The binder covers a surface of the B5 domain of the Helicobacter pylori phenylalanine--tRNA ligase beta subunit made of two stretches of chain: an early helix with the loop that follows it, and a late helix with its trailing tail. Acidic side chains, nonpolar patches and exposed backbone all lie within its reach.

Target sequence: LKDRTLTFQLEDITEILGLAVEKEKIQGILKNLGFKVSVKEPNSKPQILEVIAPNFRHDIKTIQDIAEEILRFVGIDNLVS

Starting antibody Fv: VH: QVQLQESGPGLVKPSETLSLTCTVSGFSGGDYAHHWVRQAPGKGLEWLGVINILRYAFYNTPFTSRLTISVDTSKNQFSLKLSSVTAADTAVYYCARNSYRSLAHWGQGTLVTVSS VL: EIVLTQSPDFQSVTPKEKVTITCRASQSSDYPVHWYQQKPDQSPKLLIKHTSKLESGIPSRFSGSGSGTDFTLTINSLEAEDAATYYCQQRSENGITFGQGTKLEIK

The predicted pose of the binder on its target:
Amino acid sequence: LKDRTLTFQLEDITEILGLAVEKEKIQGILKNLGFKVSVKEPNSKPQILEVIAPNFRHDIKTIQDIAEEILRFVGIDNLVS
Amino acid sequence: QVQLQESGPGLVKPSETLSLTCTVSGFSGGDYAHHWVRQAPGKGLEWLGVINILRYAFYNTPFTSRLTISVDTSKNQFSLKLSSVTAADTAVYYCARNSYRSLAHWGQGTLVTVSS
Amino acid sequence: EIVLTQSPDFQSVTPKEKVTITCRASQSSDYPVHWYQQKPDQSPKLLIKHTSKLESGIPSRFSGSGSGTDFTLTINSLEAEDAATYYCQQRSENGITFGQGTKLEIK
């Protein structure tokens, strides 16, 4: 199976979470989880991220799955589920 | 067009729990984050918290110990519970819908007075 | 944590004047500022989103600008119905912050 590639605007993560998250933090979190992360057109507005999930991550299919991974490391002391 | 309506008791006794519901109508089935914002008489807007698209809630720091925000998706309703209220919690309470990082849709607000 | 400080707190203005309201963020960021108008006994109404984009149905005499820490709402040729309190708003990892408000009254 091929690795899954997801492309999305940085701002879409903010929309899903309801909180702003710094680009560098998003990249760091995802890279530490084994994802490959790149910024397509780094000078564009809005900025577009390309994220490649390893093929063994069957749970990663949509941007909301990416947002869930980021959520685990953002504002955890204020998080209530 | 989406409409939001706050409802709940207008009078709450000190030390009790303030409980409000926001009912969303005209809903097209899209998922949006929803916020609670309040405004004490003659004062500015104060953000209380959000329940996001993933159904996780985040609270403004002063309220983390007293505030619960929840959602009932089957009823298109969002709820706020604020425990241990005092007179300082007297305010107009608004619910608002998050759309593209701005609060484009607001309810009309409901006044809650905390008094003996 | 971001604090938004508006200036002025209050201004008495004459119709047809140009009015400028500023919003200063305590920290620089690439995040936009949104502006809201609130008339007495009414809910806030979105005027300007994403720093400079006019919300649908809002008169073109309103405009917004800024970046970093300094943001501005401009009313070009004030109308009597523009008497209201204006709030700026920005988002961070800690949630939403509103400025303290700027009240405009008509002379």
């Amino acid at each position: 199976l091929k690795d899954r590639t997801l492309t999305f605007q940085l701002e879409d993560i903010t929309e899903i979470l309801g909180l702003a998250v710094e680009k560098e933090k998003i990249q760091g979190i995802l890279k530490n989880l084994g994802f490959k992360v790149s910024v397509k057109e780094p000078n564009s507005k809005p900025q577009i991220l390309e994220v490649i999930a390893p093929n063994f991550r069957h749970d990663i299919k949509t941007i909301q799955d990416i947002a869930e991974e980021i959520l685990r490391f953002v504002g955890i002391d204020n998080l209530v589920s | 067009q989406v409409q939001l309506q706050e409802s709940g008791p207008g009078l709450v006794k000190p030390s009790e729990t303030l409980s409000l519901t926001c009912t969303v109508s005209g809903f097209s089935g899209g998922d949006y984050a929803h916020h609670w914002v309040r405004q004490a008489p003659g004062k500015g807007l104060e953000w209380l918290g959000v329940i996001n698209i993933l159904r996780y809630a985040f609270y403004n720091t002063p309220f983390t110990s007293r505030l619960t925000i929840s959602v009932d998706t089957s009823k298109n309703q969002f709820s706020l519970k604020l425990s241990s209220v005092t007179a300082a919690d007297t305010a107009v309470y608004y619910c608002a819908r998050n759309s593209y990082r701005s609060l484009a849709h607001w309810g009309q607000g409901t006044l809650v007075t905390v008094s003996s | 944590e971001i604090v938004l400080t508006q200036s002025p707190d209050f201004q008495s203005v004459t119709p047809k004047e140009k009015v400028t309201i500023t919003c200063r963020a305590s920290q620089s960021s690439d995040y936009p500022v949104h502006w809201y108008q609130q008339k007495p006994d009414q809910s806030p109404k979105l005027l300007i989103k994403h720093t400079s984009k006019l919300e649908s149905g809002i008169p073109s005499r309103f405009s917004g600008s800024g970046s970093g820490t300094d943001f501005t709402l401009t009313i070009n040729s004030l109308e009597a119905e523009d008497a209201a309190t204006y709030y700026c708003q920005q988002r961070s990892e800690n949630g939403i912050t509103f400025g303290q408000g700027t009240k405009l009254e008509i002379k």

Every structure and every shift in binding described here comes from computation, not measurement. Binder residues carry H: for the heavy chain or L: for the light chain, and target residues have no prefix. Numbering runs sequentially along each chain and follows no antibody scheme. Each variant is built on and compared with the reference, the best design so far.

## Variant 1: L:D30Y

Problem: L:Asp30, in CDR-L1, only grazes Lys45. If we make L:D30Y, do we lose affinity?

Solution: No, predicted affinity is kept. The tyrosine rests against Leu10, but L:Tyr31 loses its hydrogen bond to the Glu22 backbone and L:Arg91 leaves Leu19. Gain and losses may cancel, and the starting design remains the reference.

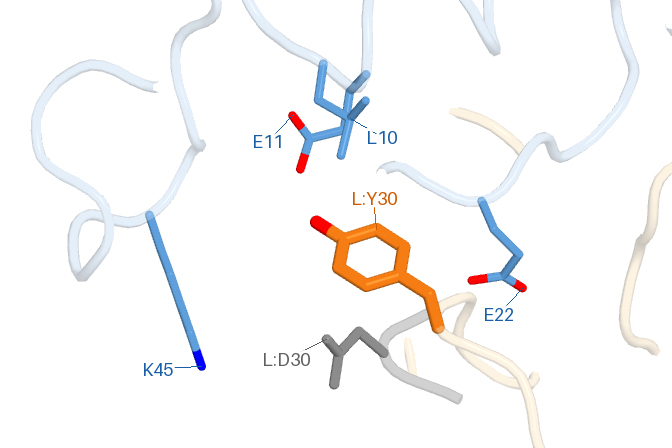
L:D30Y near Leu10, Glu22 and Lys45, with the old side chain gray, the new one orange and target residues blue. These views use one predicted model apiece and draw its polar contacts as dashes; the description keeps to bonds found in a majority of the models.

## Variant 2: L:G95F and H:N52I

Problem: H:Asn52, in CDR-H2, lies against Leu17 and hydrogen-bonds to its backbone, while L:Gly95, in CDR-L3, brushes Leu19. Are H:N52I and L:G95F likely to make the binder stickier?

Solution: No, it is predicted to be far less sticky, and it cannot be placed reliably on the target. Isoleucine's side chain cannot hydrogen-bond, and phenylalanine needs much more room than glycine, so either substitution could be responsible.

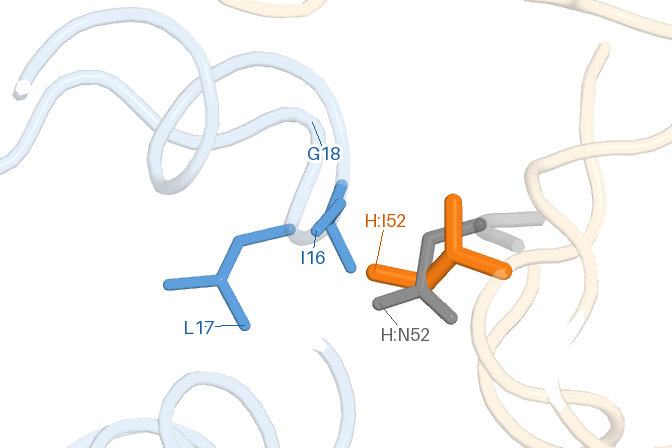
H:N52I beside Ile16, Leu17 and Gly18.

## Variant 3: H:N98K

Problem: H:Asn98, in CDR-H3, hydrogen-bonds to Glu15. Is H:N98K worth pursuing for binding?

Solution: No, predicted binding is far worse, with no trustworthy structure to inspect. Lysine looks a natural partner for glutamate, but it may be too long for a space that suits a short amide.

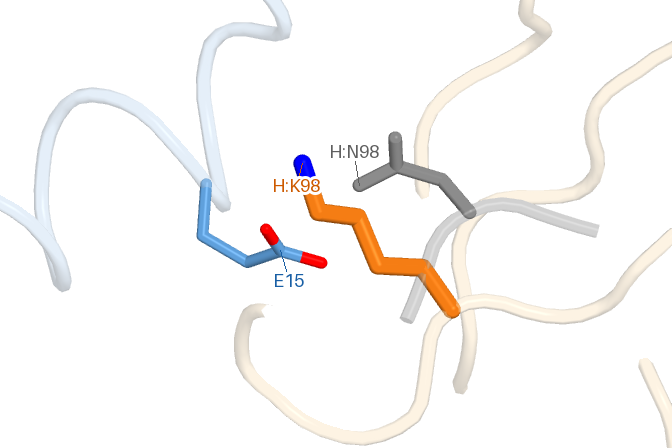
H:N98K beside Glu15.

## Variant 4: L:Y31L

Problem: L:Tyr31, in CDR-L1, sits on Ala20 and hydrogen-bonds to the backbone of Val21 and Glu22. Does L:Y31L cost us affinity?

Solution: No, we are predicted to gain it, and this variant becomes the reference. Leucine only skims Ala20 and Glu22. Elsewhere, H:Tyr100 settles against Glu11 and Glu15 and L:Glu93 against Val74, although the H:Arg101 backbone loses its bond to Glu15. The smaller side chain may let other loops seat better.

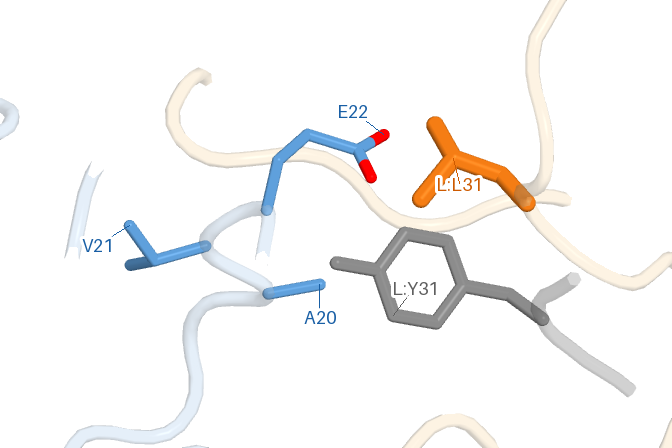
L:Y31L with Ala20, Val21 and Glu22.

## Variant 5: H:Y56V and L:G95D

Problem: H:Tyr56, in CDR-H2, hydrogen-bonds to Glu68 and leans on Leu71 and Leu79, while L:Gly95 just reaches Leu19. Should H:Y56V with L:G95D make the binder stickier?

Solution: No, we expect it to be much less sticky, and its position becomes uncertain. Valine probably cannot span the surface the ring covers, and aspartate brings charge near a leucine. The two effects cannot be separated.

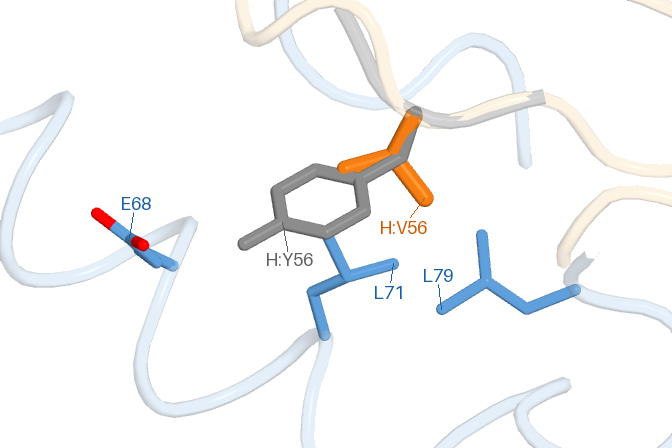
H:Y56V laid onto the reference's pose, with Glu68, Leu71 and Leu79.

## Variant 6: L:D30S and L:R91A

Problem: L:Asp30 now sits near Glu22, another negative charge. L:Arg91, in CDR-L3, hydrogen-bonds to the Gly18 backbone and lies along Leu19 and Ala20. Is L:D30S with L:R91A worth pursuing?

Solution: Yes, it is predicted to bind better, and both substitutions enter the reference. Serine hydrogen-bonds to Glu22 through both backbone and side chain, alanine hardly reaches Ala20, and H:Tyr100 gains a hydrogen bond to Asp12. Trading repulsion for hydrogen bonds plausibly helps, but so might removing the bulky arginine.

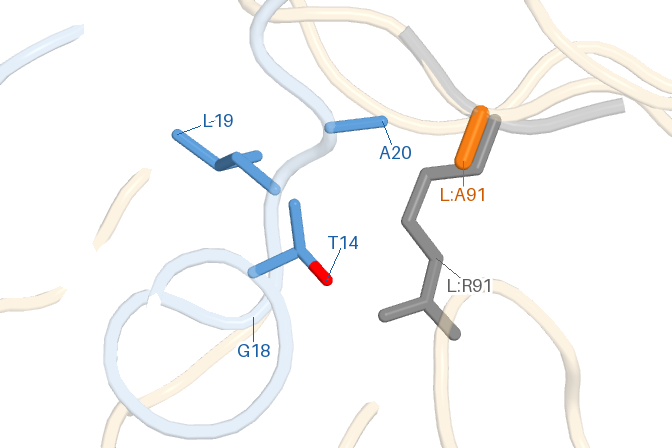
L:R91A with Thr14, Gly18, Leu19 and Ala20.

## Variant 7: H:Y56F

Problem: H:Tyr56 bonds to Glu68 and contacts Leu71, Leu79 and Ser81. If we remove its hydroxyl with H:Y56F, do we lose affinity?

Solution: No, computed affinity holds, and the reference stays. Phenylalanine keeps Leu71 and Ser81 but gives up Leu79 and the hydrogen bond. That bond seems to add little, perhaps because water serves Glu68 equally well.

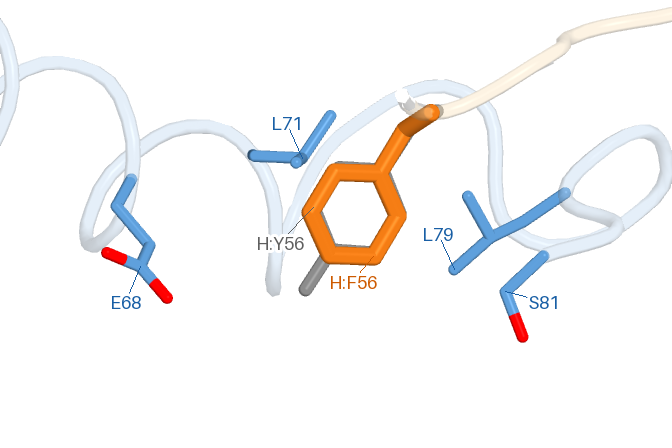
H:Y56F among Glu68, Leu71, Leu79 and Ser81.

## Variant 8: H:L54I

Problem: H:Leu54, in CDR-H2, nestles against Ile16, Ala67 and Glu68, bridging the two helices. Is H:L54I likely to make the binder stickier?

Solution: No, the prediction is about the same, so leucine stays. Isoleucine meets Ile16, Gln64 and Glu68; H:Tyr56 also presses on Glu68, while H:Tyr100 loses its Asp12 bond. Either isomer apparently fills this spot adequately.

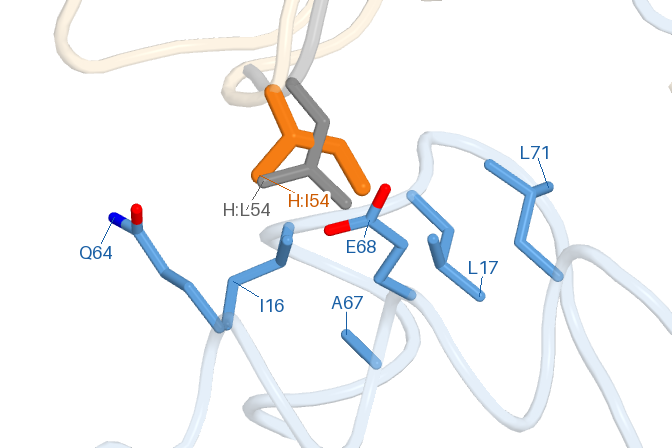
H:L54I with Ile16, Gln64, Ala67 and Glu68.

## Variant 9: H:H35L

Problem: H:His35, in CDR-H1, makes only a glancing contact with Gly18. Is H:H35L worth pursuing for binding?

Solution: No, it is predicted to bind worse. Leucine finds no lasting contact, H:Asn98 switches its hydrogen bond from Glu15 to the Gly18 backbone, and H:Tyr100 no longer rests on Glu15. The histidine probably helps position CDR-H3, so a residue can matter while scarcely touching the target.

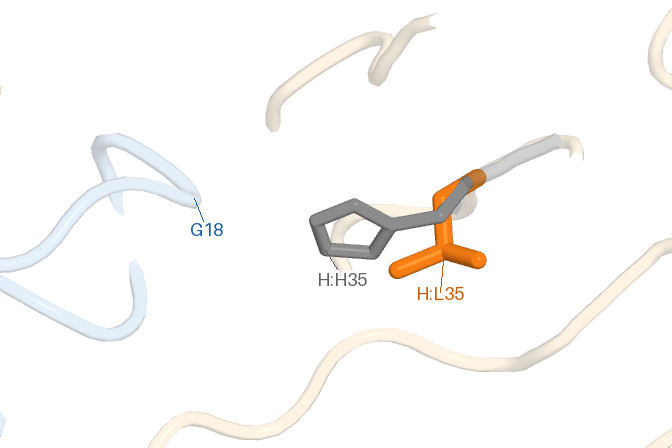
H:H35L near Gly18.

## Variant 10: H:S99N

Problem: H:Ser99, in CDR-H3, grazes Glu15. If we make H:S99N, does affinity fall?

Solution: No, modelled affinity is kept. Asparagine touches Glu15 just as lightly, so its amide seems to find nothing useful to do. We retain serine.

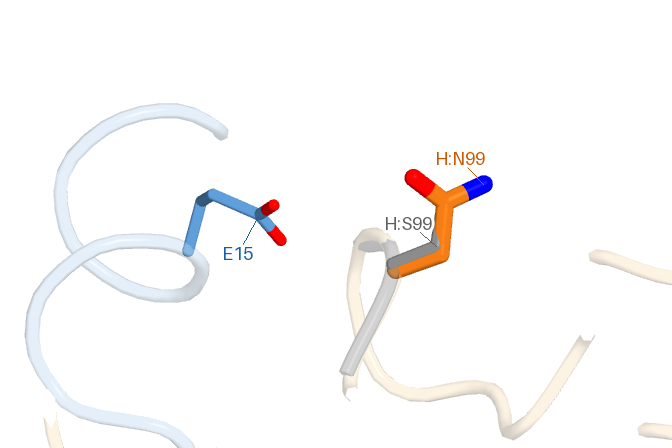
H:S99N near Glu15.

## Variant 11: H:R101K

Problem: H:Arg101, in CDR-H3, lies against Thr14 and Ala20. Would H:R101K make the binder stickier?

Solution: No, predicted binding is essentially unchanged, and the reference stands. Lysine, also long and positive, keeps both contacts. CDR-H2 loses some contacts with Leu79, Val80 and Ser81, at no evident cost.

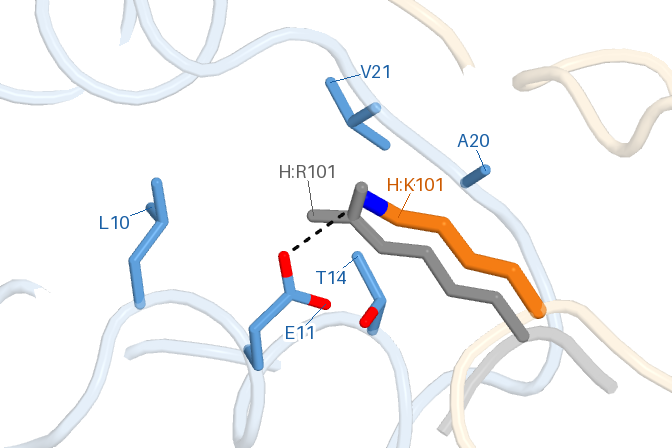
H:R101K with Glu11, Thr14 and Ala20.

## Variant 12: H:N52F

Problem: H:Asn52 still touches Leu17 and hydrogen-bonds to its backbone. Is H:N52F worth pursuing?

Solution: No, computed binding is far worse, and no dependable complex emerges. Like the isoleucine of variant 2, phenylalanine lacks the amide. Here the substitution stands alone, which strengthens the inference that this backbone needs a compact polar partner.

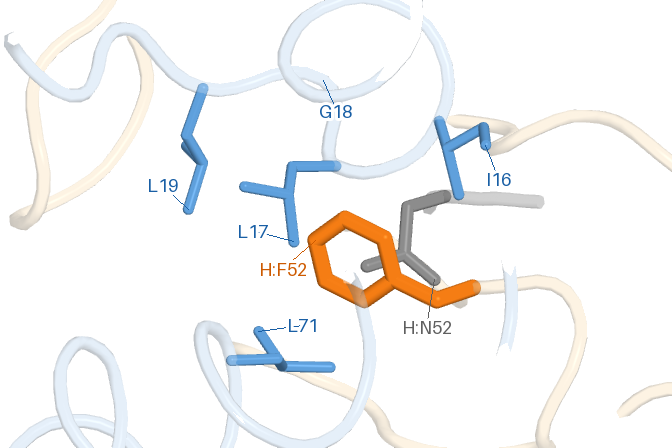
H:N52F with Ile16, Leu17, Gly18, Leu19 and Leu71.

## Variant 13: H:L54F and H:Y56I

Problem: H:Leu54 contacts Ile16, Ala67 and Glu68, while H:Tyr56 bonds to Glu68 and covers Leu71, Leu79 and Ser81. If we make H:L54F and H:Y56I, do we lose affinity?

Solution: Yes, predicted affinity falls sharply. Phenylalanine reaches Ile16, Leu17, Glu68 and Leu71, but isoleucine scarcely meets Leu71. Hydrogen bonds vanish between H:Asn52 and Leu17, H:Ile53 and Ile16, and H:Tyr100 and Asp12. The new ring may wedge CDR-H2 away from the target's backbone, losing the old ring may unseat the loop, or both.

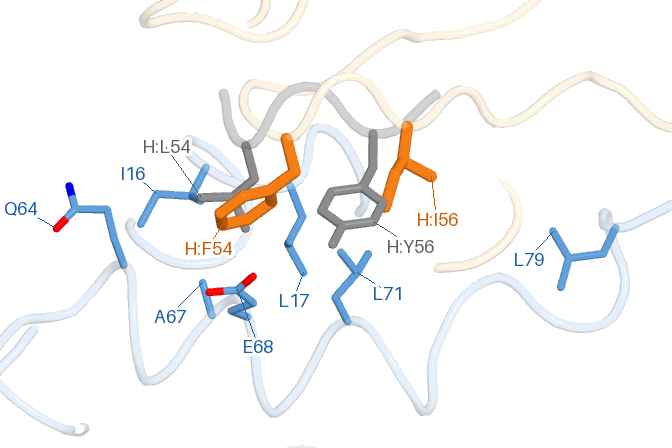
H:L54F and H:Y56I with Ile16, Leu17, Glu68 and Leu71.

## Variant 14: H:R101G

Problem: H:Arg101 rests on Thr14 and Ala20. Is removing its side chain with H:R101G likely to make the binder stickier?

Solution: Yes, it is predicted to be stickier, and this becomes the reference. Glycine only brushes Thr14, but H:Asn98 gains a hydrogen bond to the Thr14 backbone, H:His35 closes on Gly18 and L:Leu31 on Ala20. H:Tyr100 lets go of Asp12. Since lysine behaves like arginine, the likely benefit is less bulk or a more flexible backbone, letting neighbours approach.

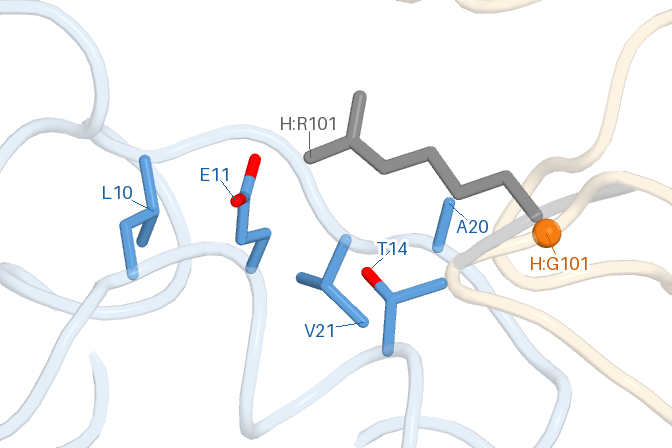
H:R101G with Glu11, Thr14 and Ala20.

## Variant 15: H:Y56W and H:A57M

Problem: H:Tyr56 bonds to Glu68 and lies across it, Leu71, Leu79 and Ser81. Its neighbour H:Ala57 pairs backbone to backbone with Val80. Is H:Y56W with H:A57M worth pursuing?

Solution: Not for binding; the prediction hardly moves, and neither is kept. Tryptophan holds only Leu71, and methionine has no stable contact. The thinner contacts do not explain the tie, though a ring on Leu71 may be what matters most.

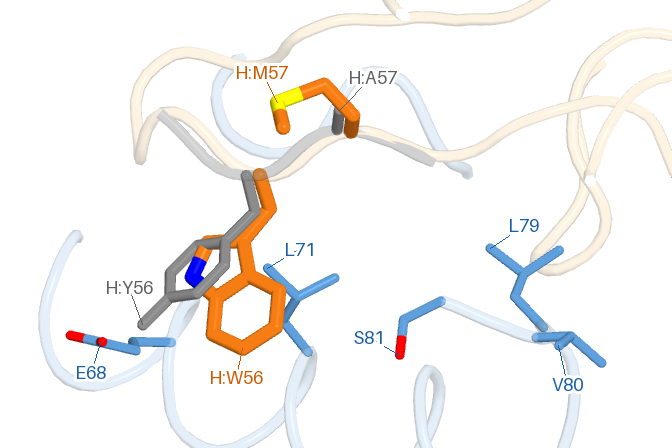
H:Y56W and H:A57M with Glu68, Leu71, Leu79, Val80 and Ser81.

## Variant 16: L:A91I

Problem: L:Ala91 just reaches Ala20. If we make L:A91I, do we lose affinity?

Solution: No, expected affinity is about the same, and alanine stays. Isoleucine fits against Leu19 and Ala20, a reasonable nonpolar match, yet the added contact brings no clear advantage.

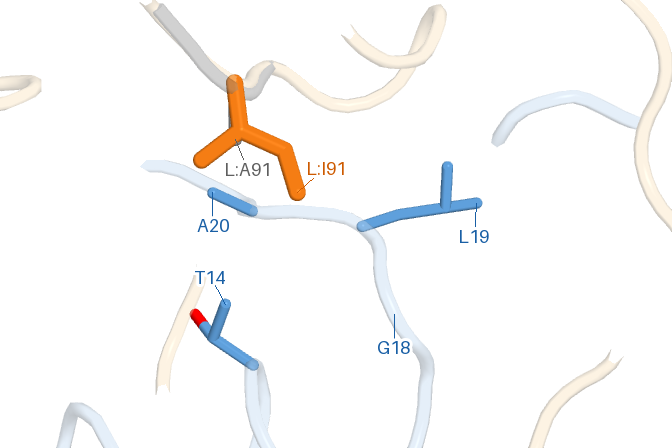
L:A91I with Thr14, Gly18, Leu19 and Ala20.

## Variant 17: H:Y56F in a new setting

Problem: With H:Gly101 in place, H:Tyr56 still bonds to Glu68 and touches it, Leu71, Leu79 and Ser81. Is H:Y56F now likely to make the binder stickier?

Solution: No, it is again predicted to be unchanged, so tyrosine stays. Phenylalanine preserves the packing without the hydrogen bond, further suggesting that the ring does the work.

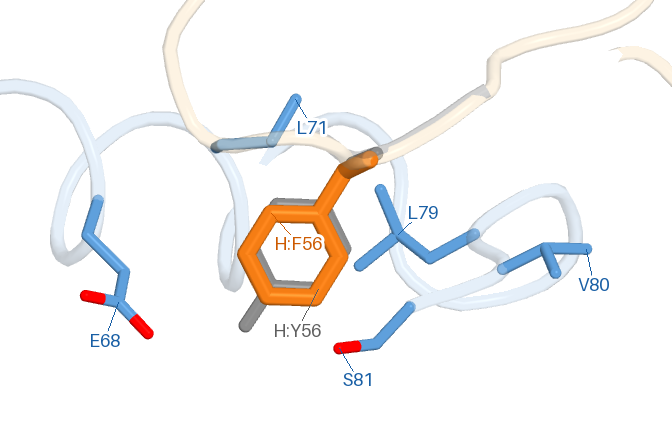
H:Y56F with Glu68, Leu71, Leu79, Val80 and Ser81.

## Variant 18: L:S92N

Problem: L:Ser92, in CDR-L3, shares a backbone-to-backbone hydrogen bond with Ala20. Is L:S92N worth pursuing?

Solution: Not for binding, which is computed to be similar, so we keep serine. The bond survives, presumably because it needs no particular side chain. Elsewhere, H:Tyr56 leaves Leu79 and Ser81, and H:Ala57 loses its bond to Val80.

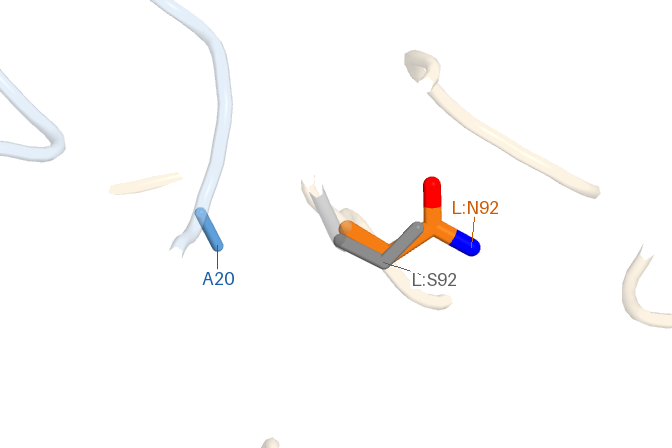
L:S92N beside Ala20.

## The overall best

Variant 14 ranks best, carrying L:D30S, L:Y31L, L:R91A and H:R101G. It is predicted to bind far better than the start, and its interface is modelled with confidence.

Its sequence: VH: QVQLQESGPGLVKPSETLSLTCTVSGFSGGDYAHHWVRQAPGKGLEWLGVINILRYAFYNTPFTSRLTISVDTSKNQFSLKLSSVTAADTAVYYCARNSYGSLAHWGQGTLVTVSS VL: EIVLTQSPDFQSVTPKEKVTITCRASQSSSLPVHWYQQKPDQSPKLLIKHTSKLESGIPSRFSGSGSGTDFTLTINSLEAEDAATYYCQQASENGITFGQGTKLEIK

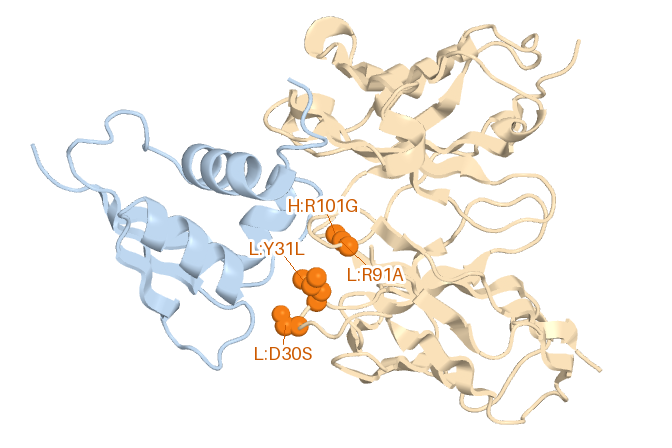
The whole final complex, with the target pale blue, the binder pale orange and side chains that differ from the start as orange spheres.

## What this target wants

The predictions favor a binder that hydrogen-bonds closely along the early helix and its loop. Compact amides suit H:Asn52, facing the Leu17 backbone, and H:Asn98, facing Thr14 and Glu15, with H:His35 apparently supporting CDR-H3. H:Tyr100 covers Glu11 and Glu15. The H:Ile53 backbone pairs with Ile16, those of L:Ser92 and L:Glu93 pair with Ala20, and L:Glu93 forms a salt bridge with Lys25.

Against the late helix, they favor a medium aliphatic side chain at H:54 and an aromatic ring at H:56 over Leu71, with the hydroxyl optional. H:Phe58 and H:Tyr59 add packing, though neither is varied, and several contacts with the tail appear dispensable.

Around Ala20 and Glu22, they favor smaller, uncharged residues: glycine at H:101, leucine at L:31, and serine at L:30 together with alanine or isoleucine at L:91. They argue against bulky nonpolar residues at H:52, lysine at H:98 and leucine at H:35. Less certainly, because the evidence comes from paired substitutions, they also disfavor losing the ring at H:56, adding one at H:54, or enlarging L:Gly95.